The patch of shikimate kinase covered by this binder was made mostly of helices and the loops between them. It offered exposed aromatic rings and methionines, mixed with acidic side chains, arginines and glutamines. Against it lay a 78-residue minibinder, which in the starting design made most of its contacts through its second helix.

Target sequence: MKKLIVLSSACGVGKSTIKEELNKKKLLENYACIDTDEVGINWWDYAGTENEAKFSDDCIAEAVRMSGEKNLLFVTCMNPYDFYGKVHIPSEIASTFFIGMTCSDDEIKRRLKARPAERMCGSDEFITGQIQYNNWFKENAGKFQFYIDNTYLTIDETVEEIARFARRI

Starting binder: MSELLKILAKYMSSEELMGFYMALAFRLKTEGEVSKDNDDDKEYIVYSLKIDVNGQKWLVRLKEDEDGDYPPMEFEPL

Predicted starting complex, target first:
Amino acid sequence: MKKLIVLSSACGVGKSTIKEELNKKKLLENYACIDTDEVGINWWDYAGTENEAKFSDDCIAEAVRMSGEKNLLFVTCMNPYDFYGKVHIPSEIASTFFIGMTCSDDEIKRRLKARPAERMCGSDEFITGQIQYNNWFKENAGKFQFYIDNTYLTIDETVEEIARFARRI
Amino acid sequence: MSELLKILAKYMSSEELMGFYMALAFRLKTEGEVSKDNDDDKEYIVYSLKIDVNGQKWLVRLKEDEDGDYPPMEFEPL
Repeated sequence: MKKLIVLSSACGVGKSTIKEELNKKKLLENYACIDTDEVGINWWDYAGTENEAKFSDDCIAEAVRMSGEKNLLFVTCMNPYDFYGKVHIPSEIASTFFIGMTCSDDEIKRRLKARPAERMCGSDEFITGQIQYNNWFKENAGKFQFYIDNTYLTIDETVEEIARFARRI
Repeated sequence: MSELLKILAKYMSSEELMGFYMALAFRLKTEGEVSKDNDDDKEYIVYSLKIDVNGQKWLVRLKEDEDGDYPPMEFEPL
């Protein structure tokens, strides 16, 4: 029976690095690990249109299709419990689990400023928004089936925790 | 797509722009000035915030309808 794990965090918390390391180490061989950017559906085609609310549904449906016979680990900045996280889970998914991931404000700032400056992710407005969004995950850690604060964890420690959770379910 | 989002789309990836949008919507609910509005015979709770993007100021509004659903955020240059 097919499982969906949604790994959610603000930008700057390390989602893409964790996904890449999970795939590199093959720690979740029975899972396709897919992020939102890999789906081929772009936010700018939805934002401000009558279809805006469908974006999360369309992304998850396509990620589920891309995962084929494997389970799916979907890595995203989507919030499954907020006004943009009211996602309809495809019926072929038998079980859905949500992981929330956070880090410290200082780490978000440092990691976002390390991105190429032309991406504008180092601006005060972007960083302020991501810190406040990250704080929502901290305050709502109890809503997730698993919660990781990665501030003082290595990449290896973080992926091992995720793999351990996935083996448990 | 609003003019602000079109500008940012030139610089950000799709996921980064989504991250900006979602985080801003959450920030509006947390820090925004709250008011009420009537539009097309519907009543909305309106959250408003001024932001500065690259020296241009914007008034951002997030409206919440009676069912708890949100139409797209509005971005008005100032």

Every structure and outcome here was computed by prediction, and none was measured in an experiment. Each mutant was compared with the parent sequence, meaning the best-ranked design up to that point.

With p.Arg27Trp, the predicted association of the binder with the target seemed to deteriorate. Arg27, on the binder's second helix, had formed a salt bridge with target Glu125 and rested against Gln132. Tryptophan lay against target Thr128 and Gln132 but could not pair with the acid. Binder Asp52 also ended up near the like charge of Glu125, and binder Met22 lost touch with target Met78. These costs may have outweighed the new packing, and the mutation was set aside.

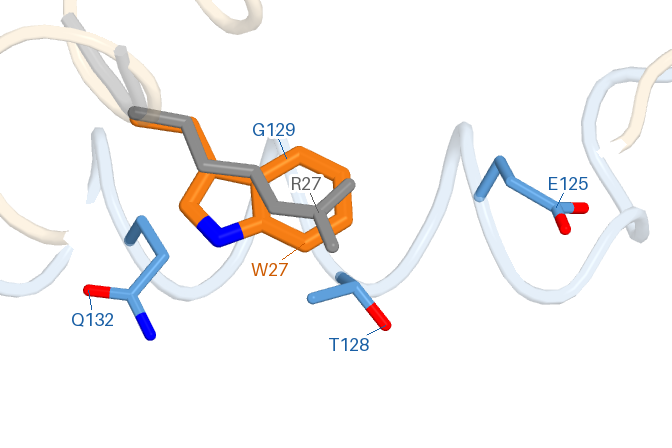
The site of p.Arg27Trp, with the old side chain in gray, the new one in orange, and target Glu125, Thr128, Gly129 and Gln132 in blue. Only one of the repeated predictions is pictured each time, with dashes for its possible hydrogen bonds; a bond that most other predictions lack is treated as absent in the text.

The binder was next modified through p.Met73Val, and its predicted affinity fell. Met73, in a binder loop, had only grazed target Tyr84, and the shorter, branched valine made no lasting contact. So faint a contact hardly explained the decline. Methionine stayed.

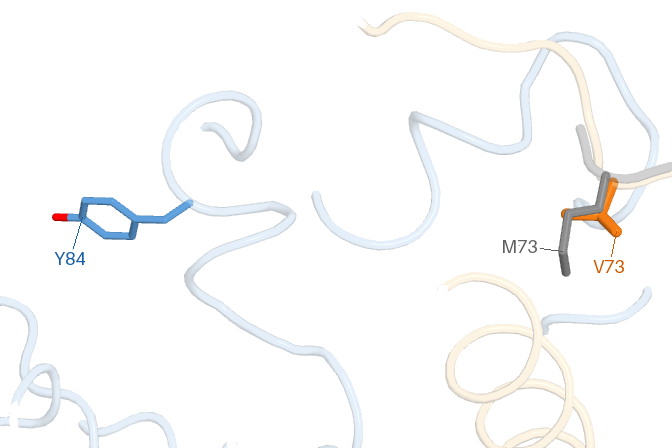
The binder's p.Met73Val mutation, shown with target Tyr84.

The modeled complex suggested that p.Ala23Leu greatly loosened binding relative to the parent sequence. Ala23 sat in the middle of the binder's second helix, its methyl group against Gly129 and Tyr133 of a target helix. With leucine, the binder could not be placed reliably, so there were no new contacts to read. Glycine lets a neighboring helix approach closely, and leucine probably needed more room than this spot allowed.

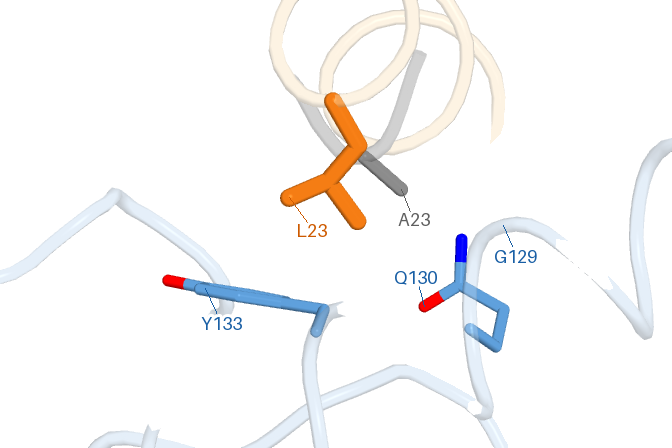
A close view of p.Ala23Leu with target Gly129, Gln130 and Tyr133.

Mutant p.Thr30Asn showed enhanced target binding in the prediction. Thr30, farther along the same binder helix, had no steady partner, whereas asparagine formed a hydrogen bond with target Gln132. Its amide reaches farther than a threonine hydroxyl and can both donate and accept hydrogen bonds, which plausibly suited the glutamine. Elsewhere, binder Ala23 gained contact with target Gln130, binder Phe26 met target Phe83, and a backbone hydrogen bond linked binder Asp52 with target Glu125. This mutant became the parent sequence.

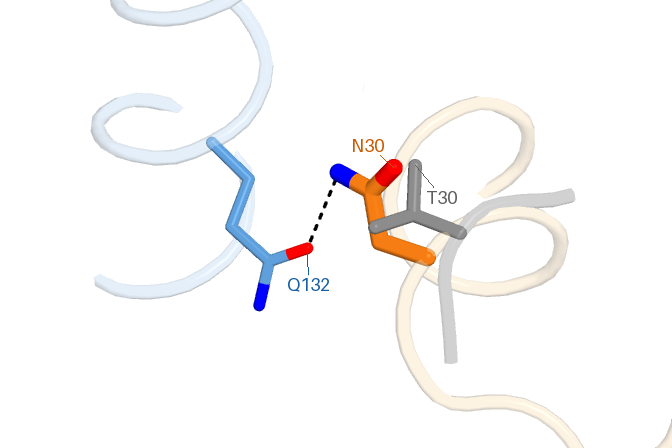
The p.Thr30Asn mutation alongside target Gln132.

In terms of predicted binding, p.Ala23Gly was an improvement over the parent sequence. Alanine had pressed against target Gly129, Gln130 and Tyr133, while glycine only brushed them. Binder Met22 traded target Met78 for Tyr133, and binder Phe26 reached target Gln132, although binder Tyr11 and Asn54 lost their contacts with target Glu118 and Met120, respectively. Glycine usually costs a helix some stability, but removing the methyl group may have let these two helices settle together more comfortably. Gly23 was carried forward with Asn30.

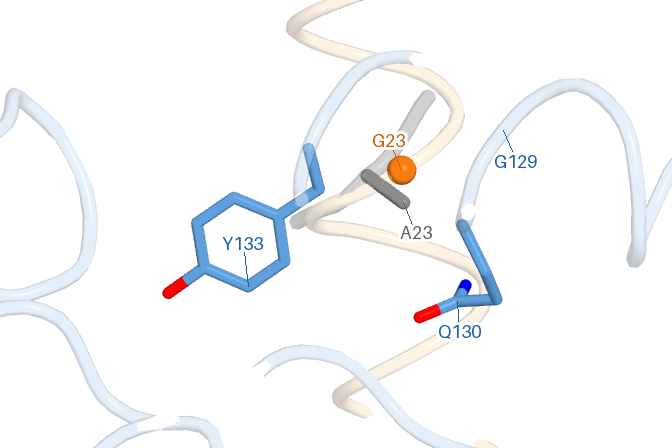
Target Gly129, Gln130 and Tyr133 around the site of p.Ala23Gly.

With p.Leu17Ile, the modeled association seemed to hold. Both isomers, early in the binder's second helix, lay against target Trp43 and Trp44, suggesting that these broad rings accepted either hydrophobic shape. Other contacts shifted without net effect: binder Leu5 reached target Trp44, for example, while binder Tyr21 lost its hydrogen bond to target Glu52. The parent sequence kept leucine.

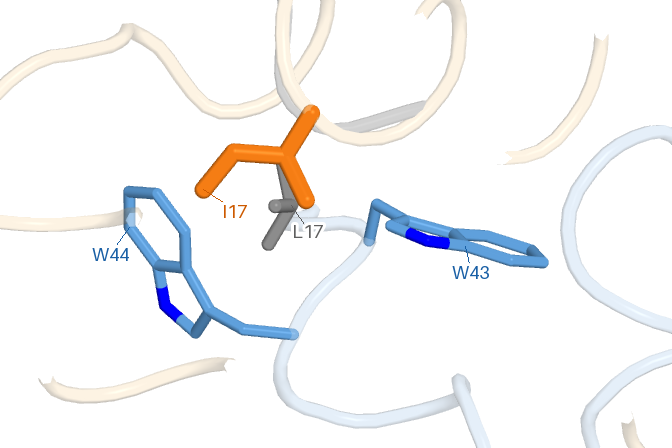
The p.Leu17Ile mutation with target Trp43 and Trp44.

When the binder was altered through p.Gly23Asp, its computed affinity fell sharply. Where glycine had skimmed the target helix, aspartate pressed on target Gly129. Binder Met22 lost target Tyr133, and the hydrogen bond between binder Asn30 and target Gln132 disappeared. Added bulk probably disturbed the fit between the helices, and a charge in such close quarters would be hard to hydrate. Together with the alanine and leucine results, this pointed to a site with almost no room for a side chain. Glycine remained.

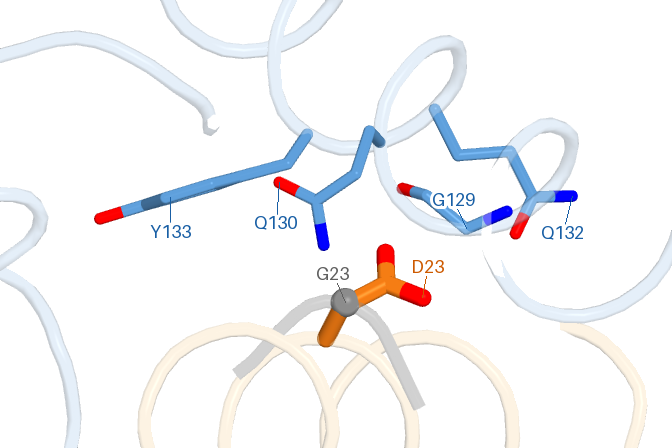
A close view of p.Gly23Asp with target Gly129, Gln130, Gln132 and Tyr133.

The modeled complex suggested that p.Leu62Met did not appreciably change binding. On the binder's third strand, neither leucine nor methionine held a persistent target contact in this comparison, so exchanging one hydrophobic side chain for another probably mattered little to the interface. The mutation was not kept.

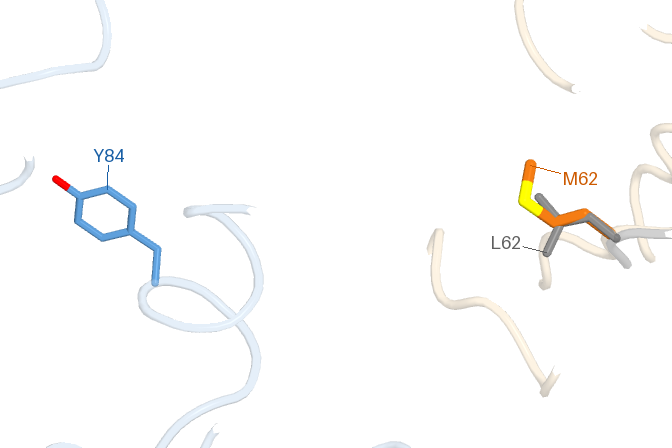
The site of p.Leu62Met, shown with target Tyr84.

Mutant p.Met1Leu preserved predicted target binding. The binder's first residue rested on target Trp44 and Ala47 in both versions. Leucine apparently supplied a similar nonpolar surface, with no need for methionine's sulfur or flexibility. Met1 stayed in the parent sequence.

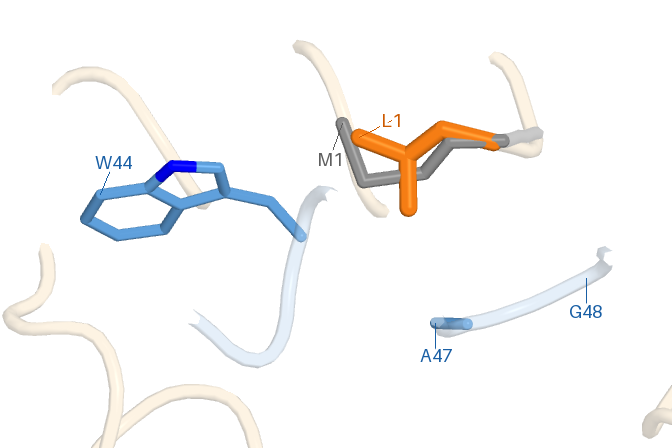
The p.Met1Leu mutation with target Trp44, Ala47 and Gly48.

In terms of computed binding, p.Tyr11Lys was neither a gain nor a loss. Tyr11, on the binder's first helix, had leaned on target Arg119 and Met120, and lysine kept only the methionine contact. Its long hydrocarbon stem may have stood in for part of the ring, and the contact with the arginine appeared dispensable. Tyrosine was retained.

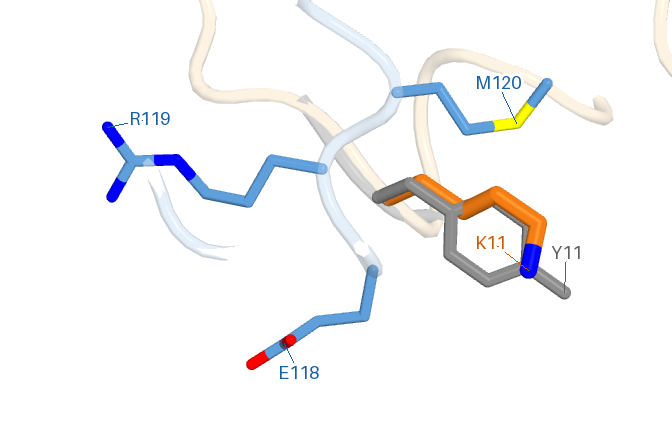
Target Glu118, Arg119 and Met120 beside p.Tyr11Lys.

With p.Asp52Gly, the predicted association appeared unchanged. This position on the binder's second strand made a backbone hydrogen bond with target Glu125, and the bond survived removal of the side chain, which probably explained the tolerance. Taking away a negative charge in the neighborhood of that glutamate brought no clear benefit, so Asp52 stayed.

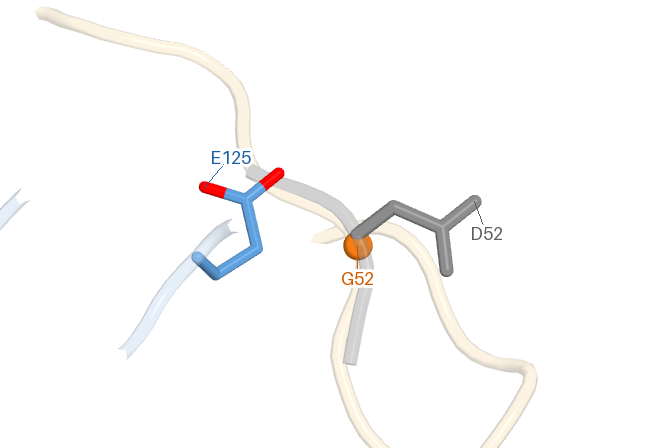
The p.Asp52Gly mutation alongside target Glu125.

The binder was then modified through p.Tyr21Asp, and its expected affinity held steady. Tyr21, on the second helix, had touched target Trp43, Glu52 and Tyr84 and hydrogen-bonded to the glutamate. Aspartate contacted only Trp43, but made a hydrogen bond with it. That bond may have offset the lost packing, though the contacts did not fully explain why so drastic a swap was neutral. It was not carried forward.

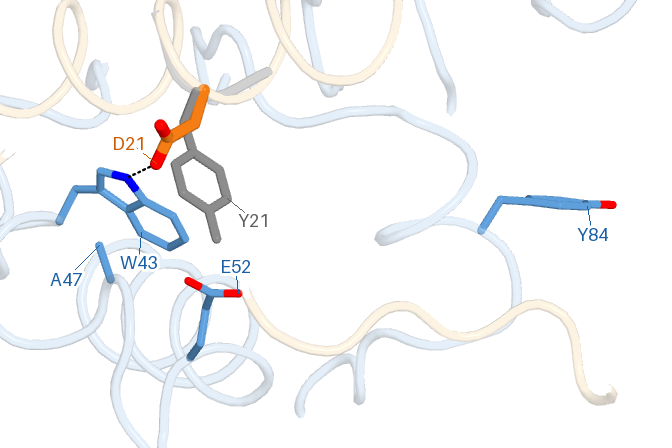
A close view of p.Tyr21Asp with target Trp43, Ala47, Glu52 and Tyr84.

The modeled complex suggested that p.Phe26Met left binding about where it was. Phe26, also on the binder's second helix, had nestled among target Asp82, Gln132, Tyr133 and Trp136, and methionine kept all but the aspartate. A flexible hydrophobic chain seemed to cover the target's rings about as well as another ring did. The parent sequence kept phenylalanine.

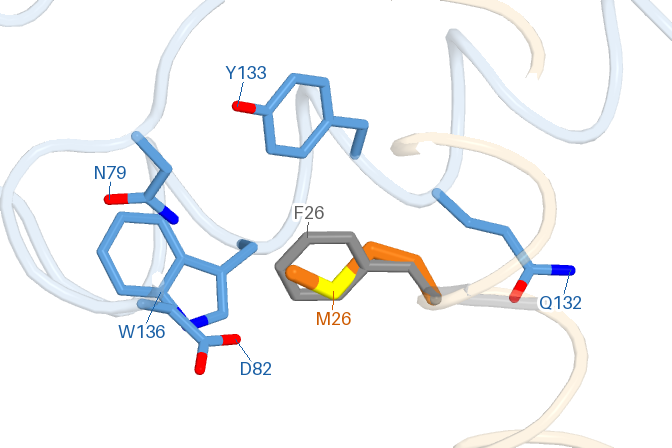
The p.Phe26Met mutation among target Asn79, Asp82, Gln132, Tyr133 and Trp136.

Mutant p.Arg27Thr left target binding intact in the prediction. Arginine had paired with target Glu125 and lain along Thr128, Gly129 and Gln132, whereas threonine lost the salt bridge and scarcely reached the other three. The ion pair thus seemed to be worth little in this parent sequence, as is common where water competes for the charges. Threonine was not adopted.

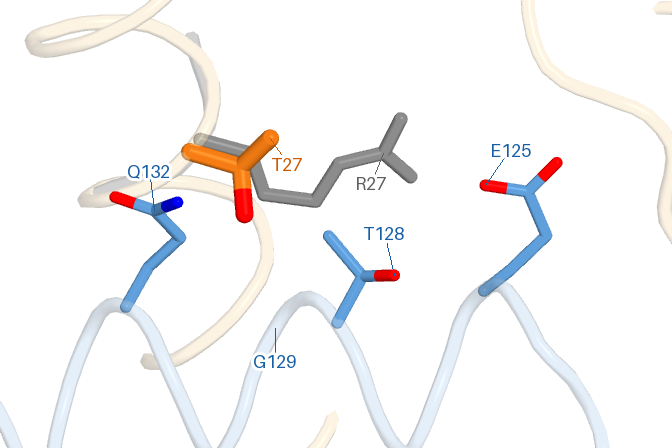
Target Glu125, Thr128, Gly129 and Gln132 around p.Arg27Thr.

In terms of modeled binding, p.Tyr70Arg was level with the parent sequence. Tyr70, in a binder loop, had rested against target Phe83, while arginine found no stable partner. That meeting of aromatic rings apparently contributed little, and with nothing gained, tyrosine stayed.

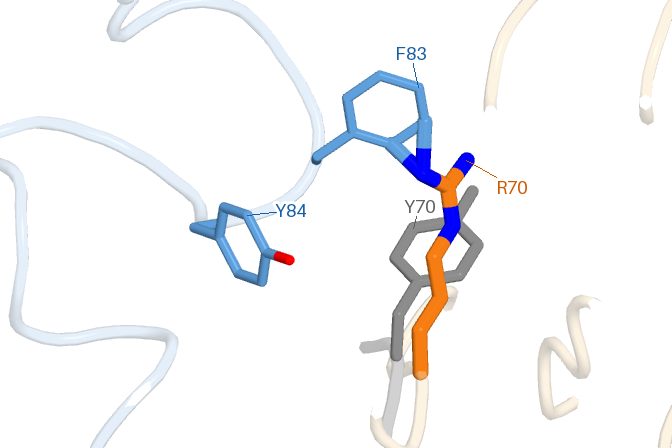
The site of p.Tyr70Arg with target Phe83 and Tyr84.

With p.Arg27Trp, now made in the parent sequence carrying Gly23 and Asn30, the predicted association seemed to improve. Tryptophan gave up the salt bridge and the contact with target Gly129, and spread across target Glu125, Thr128 and Gln132. Binder Asp52 again sat near the like charge of Glu125.

The same mutation had been unfavorable in the starting design, where the ring did not lie against Glu125 and binder Met22 lost its contact with target Met78. This time Met22 had already moved to Tyr133, and no contact was lost elsewhere. The two intervening mutations may have seated the helix so that a large, flat side chain paid off, although no mutant separated their roles in this reversal. Trp27 was kept.

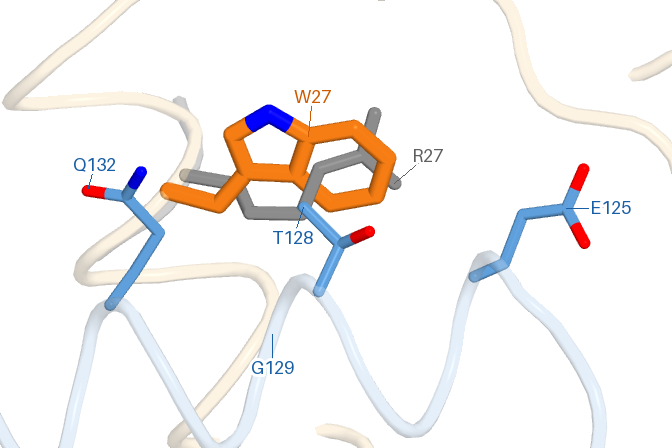
The p.Arg27Trp mutation with target Glu125, Thr128, Gly129 and Gln132.

The best design overall was p.Ala23Gly + p.Arg27Trp + p.Thr30Asn. It ranked far above the starting design in predicted binding, and its interface was modeled with confidence.

Final binder: MSELLKILAKYMSSEELMGFYMGLAFWLKNEGEVSKDNDDDKEYIVYSLKIDVNGQKWLVRLKEDEDGDYPPMEFEPL

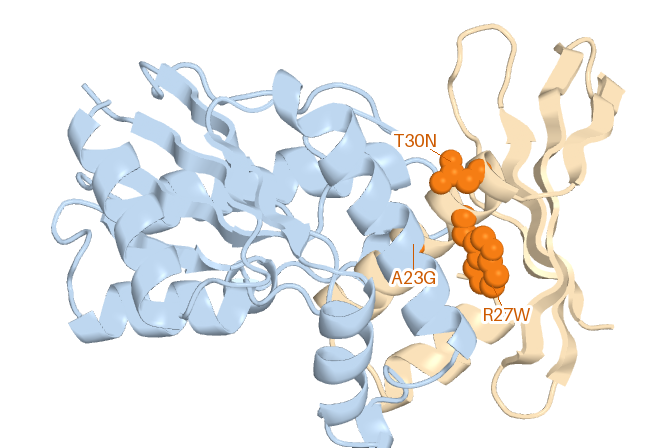
The whole final complex, with the target in pale blue, the binder in pale orange, and p.Ala23Gly + p.Arg27Trp + p.Thr30Asn marked by orange spheres.

For this target, the predictions favored an interface carried by the binder's second helix. Near its start, binder Glu16 paired with target Arg115 and Arg119, binder Met18 lay among target Trp43, Phe55, Cys77 and Met78, and binder Phe20 met target Phe126. These positions were never mutated, so their importance was inferred from contacts alone. Hydrophobic side chains suited the target's aromatic patches, with some freedom of shape: leucine or isoleucine at binder position 17, and phenylalanine or methionine at 26. Binder positions 1, 11, 21, 52, 62 and 70 each tolerated the one replacement tried, while position 73 did better with methionine than with valine.

The clearest predicted preferences lay opposite the target helix running from Glu125 to Trp136. They were glycine at binder position 23, an asparagine at 30 to hydrogen-bond with target Gln132, and, with those two in place, a broad tryptophan ring at 27. The predictions argued against adding that tryptophan on its own, and most strongly against a larger side chain at position 23, whether hydrophobic or acidic.